User: The target is ubiquitin-fold modifier-conjugating enzyme 1 from Dictyostelium discoideum: MDNHTKQTVQQIPLLTVKAGPRDGDKWIDRLKEEYQALIKYVEINKKADNDWFNIESNPLGTRWQGKCWYIYNFKKYEFDLEFDMPVTYPETAPEIAIPELDGKTEKMYRGGKICLTIHFKPLWSRNVPHFGIAHALALGLAPWLAAEVPHLVDNGIIKHKEDK

The starting binder is a nanobody: DVQLVESGGGLVQPGGSLRLSCAASGFTISSYTMGWFRQAPGKEREFIGAIQPRYGIDFYAVSEWGRFTISRDNSKNTLYLQMNSLRPEDTAVYYCAASSRLFSFGEEYYDYWGQGTLVTVSS

Where do they meet?

Advisor: The site combines a helical face of the target, Trp27 to Lys46, with strand and loop residues from Asp51 to Trp64. The binder reaches it mainly through its CDR2 and CDR3 loops. Numbering is sequential along each chain, not an antibody scheme. All structures and binding changes here are computed predictions, not measurements.

User: The first round is Phe103Met/Tyr109Gln, in CDR3. Phe103 nestles among target Tyr35, Leu38, Ile39 and Trp64, while Tyr109 hydrogen-bonds to target Asn54. How does the variant compare with the start?

Advisor: It is predicted to bind far worse. Methionine loses target Ile39 and Trp64, and glutamine only grazes Asn54. A flexible chain probably fills this hydrophobic pocket less well than a ring.

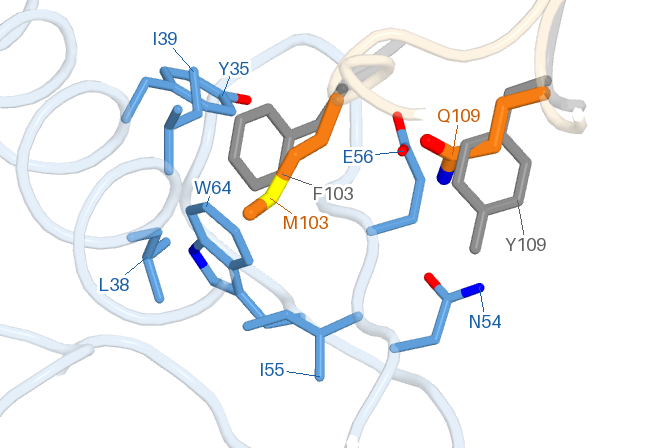
Phe103Met/Tyr109Gln near target Tyr35, Asn54 and Trp64, with old side chains gray, new ones orange and target residues blue. In every panel, a dashed line is a polar contact in that particular model; the text follows the consensus of the predictions, so the two can differ.

User: Up, down or flat: binding after Phe103Tyr/Tyr109Thr, at those same contacts?

Advisor: Far down, in the prediction. Tyrosine hydrogen-bonds to target Tyr35's backbone but loses Ile39, and threonine makes no lasting contact. Burying a hydroxyl, losing the Asn54 bond, or both could be responsible.

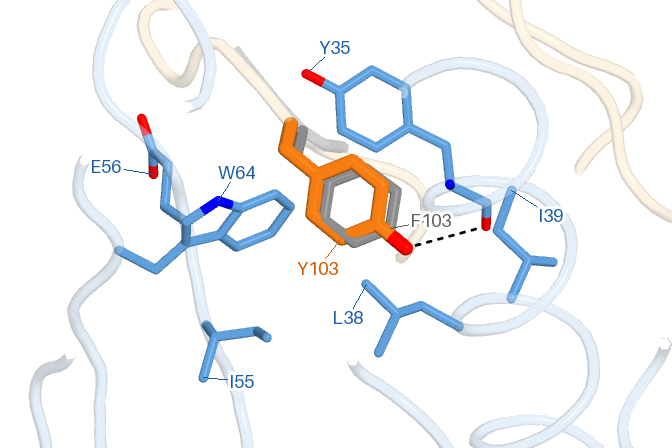
Phe103Tyr among target Tyr35, Leu38, Ile39 and Trp64.

User: In CDR2, Arg54 grazes target Pro59, Tyr55 meets target Pro59 and Leu60, and Ile57 meets target Ile28 and Lys32. Does Arg54Met/Tyr55Met/Ile57Val improve or spoil binding?

Advisor: It spoils predicted binding. Both methionines find hydrophobic contacts, but valine hardly reaches target Ile28. The binder shifts, losing Gln52's hydrogen bond to target Tyr35 and Asp58's salt bridge to target Lys32, which may explain the decline.

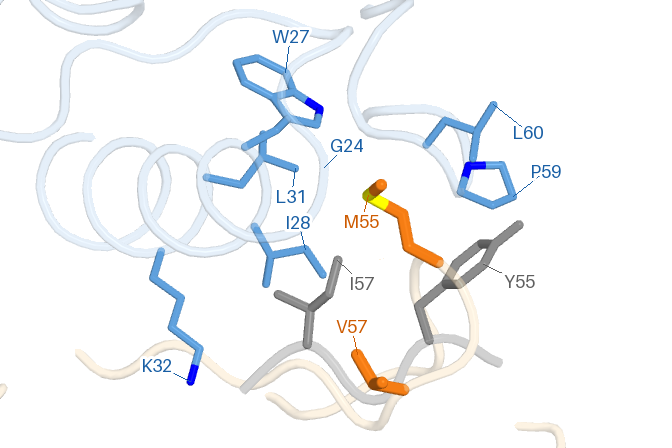
Tyr55Met/Ile57Val near target Trp27, Ile28, Lys32 and Leu60.

User: CDR1's Ile29 has no stable contact, and CDR3's Glu108 pairs with target Lys46. Briefly: Ile29Phe/Arg54Val/Glu108Ser and binding?

Advisor: Impaired, as modelled. Valine rests against target Pro59, while phenylalanine and serine engage nothing consistently. The lost salt bridge is a plausible cost.

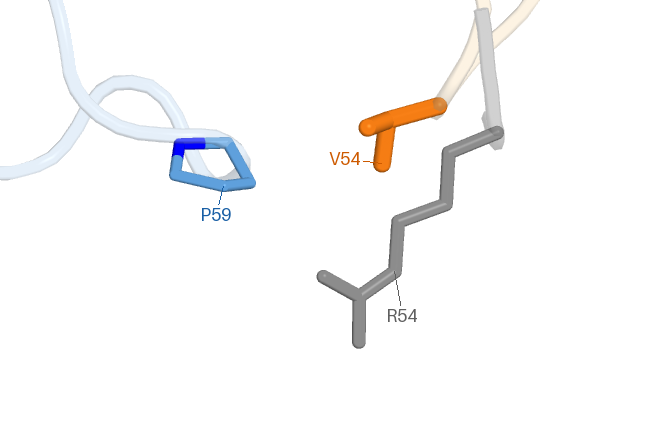
Arg54Val beside target Pro59.

User: CDR2's Gln52 both leans on and hydrogen-bonds to target Tyr35. Does Gln52Asn/Glu108Ser hurt or help?

Advisor: It hurts predicted binding greatly. The shorter asparagine keeps the bond but loses the packing, and the bridge to target Lys46 disappears again. Both may matter. The start remains the best design so far.

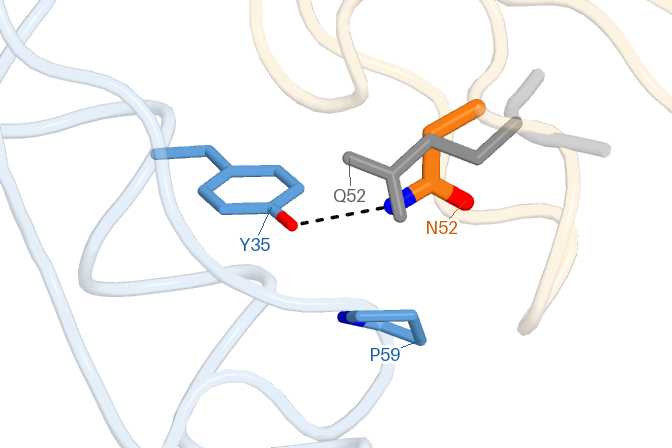
Gln52Asn near target Tyr35 and Pro59.

User: In CDR3, Leu102 lies against target Glu56, Asn58 and Pro59, its backbone bonding to Glu56. Gly106 has no stable partner. How does Leu102Gly/Gly106Arg compare?

Advisor: It is predicted to bind better and becomes the best design so far. Gly102 bonds backbone to backbone with target Ser57. Arg106 forms a salt bridge with target Asp51 and hydrogen-bonds to Asn54 and Phe53's backbone, despite the positive Lys46 nearby. Glycine may let the loop settle against the strand while arginine anchors it, though their contributions cannot be separated.

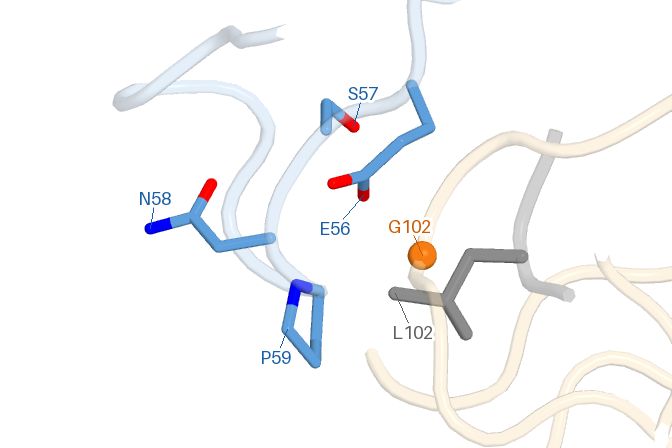
Leu102Gly beside target Glu56, Ser57, Asn58 and Pro59.

User: In that design, Ile57 touches target Ile28, Leu31, Lys32 and Tyr35, and Tyr109 touches target Asn54 and Glu56. Up, down or flat after Ile57Trp/Tyr109Ser?

Advisor: Computed binding is far down. Tryptophan keeps the same neighbours, and serine bonds to target Glu56 instead of Asn54. Binder Arg54 and Tyr55 lose contacts, suggesting that the bulky ring displaces CDR2.

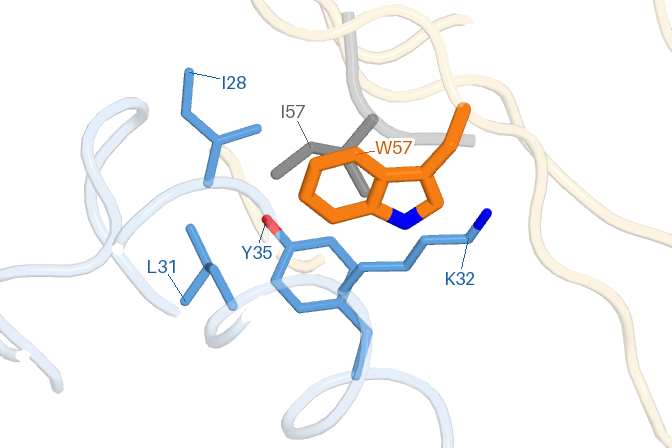
Ile57Trp against target Ile28, Leu31, Lys32 and Tyr35.

User: CDR2's Pro53 touches target Pro59, and Gly102 bonds to target Ser57. Does Pro53Met/Gly102Ser improve or spoil binding?

Advisor: Seemingly neither, by prediction, so it is not kept. Methionine loses the contact, and serine only brushes the target. A new backbone bond from binder Tyr60 to target Gln36 may compensate.

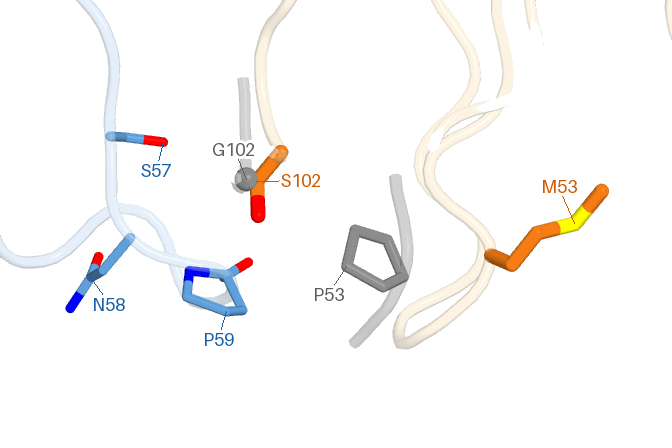
Pro53Met/Gly102Ser near target Ser57, Asn58 and Pro59.

User: In CDR3, Arg101 pairs with target Glu56, and Arg106 with target Asp51. Briefly: Arg101His/Arg106Ser?

Advisor: No clear predicted effect, and the arginines stay. Both salt bridges go, but histidine hydrogen-bonds to target Glu56 and serine to Asn54. Neutral polar contacts apparently suffice here.

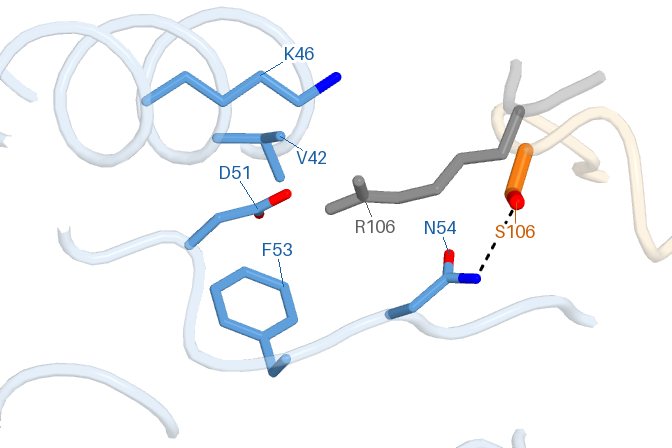
Arg106Ser near target Lys46, Asp51, Phe53 and Asn54.

User: Arg54 now lies against target Pro59 and Leu60, and Gly102 still bonds to target Ser57. Does Arg54Val/Gly102Ala hurt or help?

Advisor: Neither, as computed, so it is set aside. Both new side chains touch target Pro59, perhaps offsetting the lost Ser57 bond and Leu60 contact.

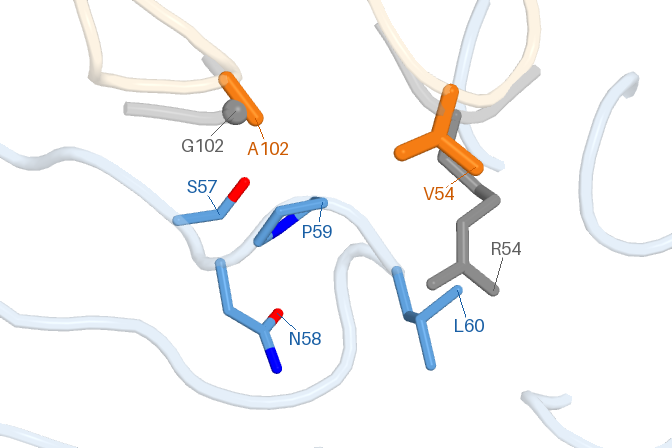
Arg54Val/Gly102Ala near target Ser57, Pro59 and Leu60.

User: Ile57Trp/Arg101His changes the residues facing the target's helix and Glu56. How does it compare with the best design so far?

Advisor: It is expected to bind far worse. The binder repositions, tryptophan meets target Ile28 and Leu60, and histidine scarcely reaches Glu56. Histidine is tolerated in the earlier pairing, so tryptophan's bulk is the likelier cause.

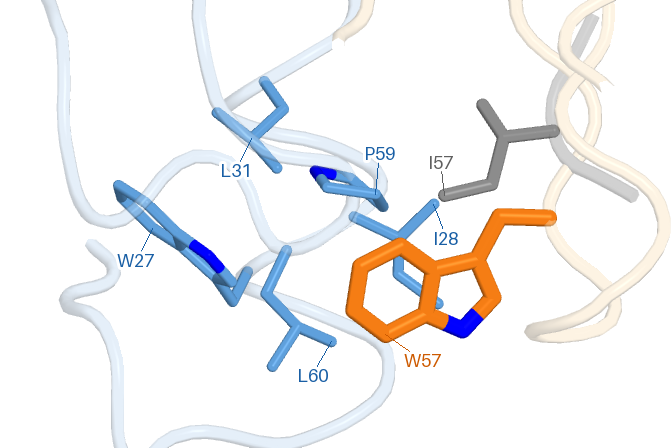
Ile57Trp near target Ile28, Leu31 and Leu60, with the old binder overlaid on the new pose.

User: Glu108 and Tyr109 both currently hydrogen-bond to target Asn54. Up, down or flat after Glu108Asp/Tyr109Gln?

Advisor: Flat in the model, and not carried forward. The shorter aspartate loses its bond, while glutamine bonds to target Asn54 and Ile55's backbone, possibly an even trade.

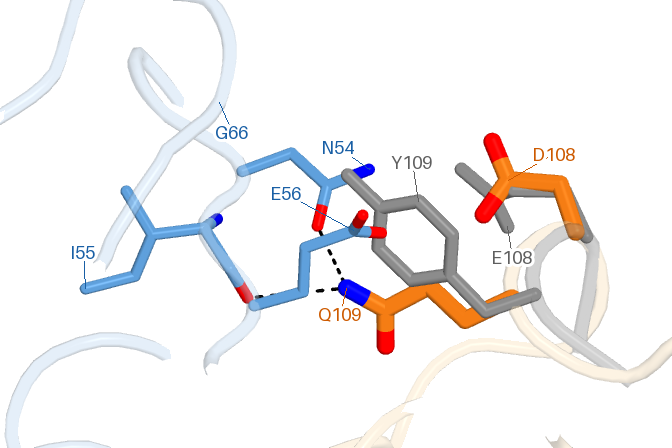
Glu108Asp/Tyr109Gln beside target Asn54, Ile55 and Glu56.

User: In CDR2, Tyr55 now covers target Trp27, Ile28, Leu31 and Leu60, Ile57 lies along the helix, and Phe59 meets target Tyr35 and Ile39. Does Tyr55Phe/Ile57Val/Phe59Tyr improve or spoil binding?

Advisor: Neither, the prediction suggests, so nothing changes. Both rings keep their partners, although valine gives up target Ile28 and Leu31. The rings probably matter more than their hydroxyls.

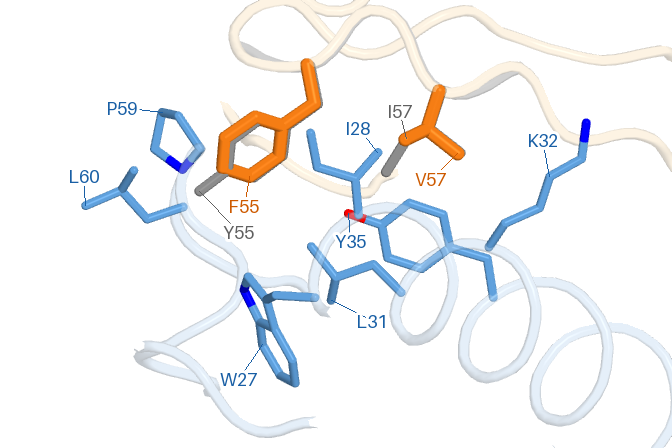
Tyr55Phe/Ile57Val near target Trp27, Ile28, Leu31 and Tyr35.

User: CDR3's Phe105 touches target Ile39 and Val42, and Arg54 target Pro59 and Leu60. Briefly: Arg54Val/Phe105Tyr?

Advisor: It slightly improves predicted binding and becomes the best design so far. Valine preserves both contacts. Tyrosine keeps target Val42 and trades Ile39 for a hydrogen bond to Ile55's backbone, plausibly suiting the border between hydrophobic helix and polar strand.

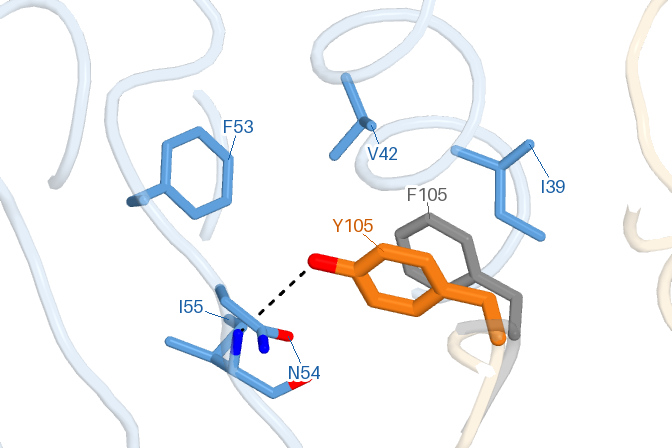
Phe105Tyr near target Ile39, Val42 and Ile55.

User: Ile29 and CDR3's Ser104 lack stable contacts, while Tyr109 meets target Asn54 and Glu56. Does Ile29Phe/Ser104Ala/Tyr109Gln hurt or help?

Advisor: It helps modelled binding and is kept. Glutamine bonds to target Asn54 and Ile55's backbone, and binder Tyr105 gains a bond to Asn54. That network may contribute, but Gln109 also appears in rounds without gains. Phenylalanine and alanine make no lasting contact, so contacts do not explain any part they play.

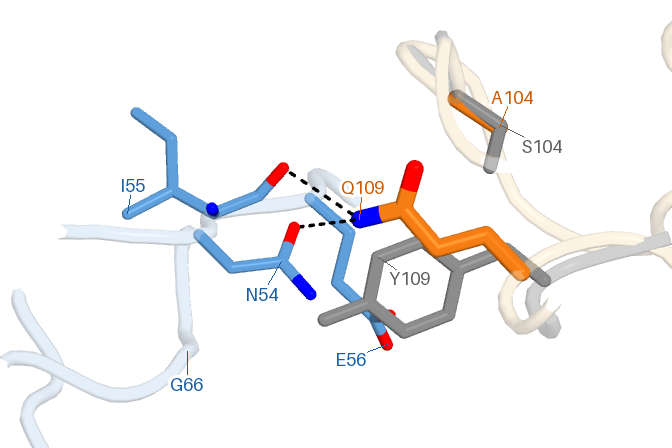
Ser104Ala/Tyr109Gln with target Asn54, Ile55 and Glu56.

User: Which design is best overall?

Advisor: The one carrying Ile29Phe/Arg54Val/Leu102Gly/Ser104Ala/Phe105Tyr/Gly106Arg/Tyr109Gln. It has a confidently modelled interface and is predicted to bind far better than the start: DVQLVESGGGLVQPGGSLRLSCAASGFTFSSYTMGWFRQAPGKEREFIGAIQPVYGIDFYAVSEWGRFTISRDNSKNTLYLQMNSLRPEDTAVYYCAASSRGFAYREEQYDYWGQGTLVTVSS

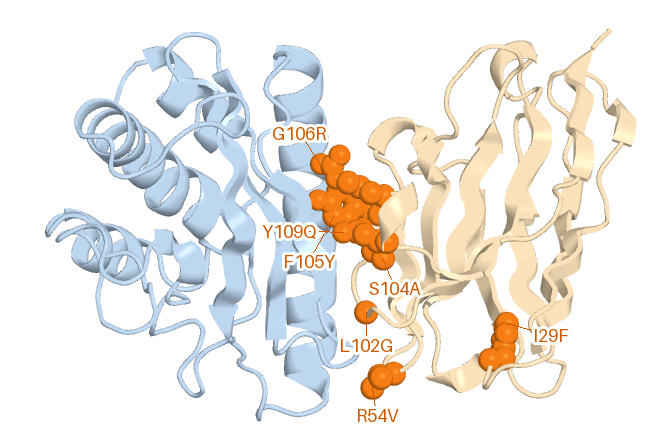
The final complex, with the target pale blue, the binder pale orange and side chains differing from the start as orange spheres.

User: What does this target want from a binder?

Advisor: The predictions favor hydrophobic coverage of its helical face: rings at binder positions 55 and 59, a modest branched residue at 57, and phenylalanine at 103. Beside these, binder Gln52 bonds to target Tyr35, and binder Asp58 pairs with target Lys32.

Along the target's strand, they favor a small residue at binder position 102 and hydrogen-bonding side chains at 101, 105, 106 and 109, with charge at 101 and 106 apparently optional.

They disfavor tryptophan at binder position 57, methionine or tyrosine at 103, asparagine at 52, serine at 108, and serine or threonine at 109. Each of those replacements comes with others, so individual blame remains an inference.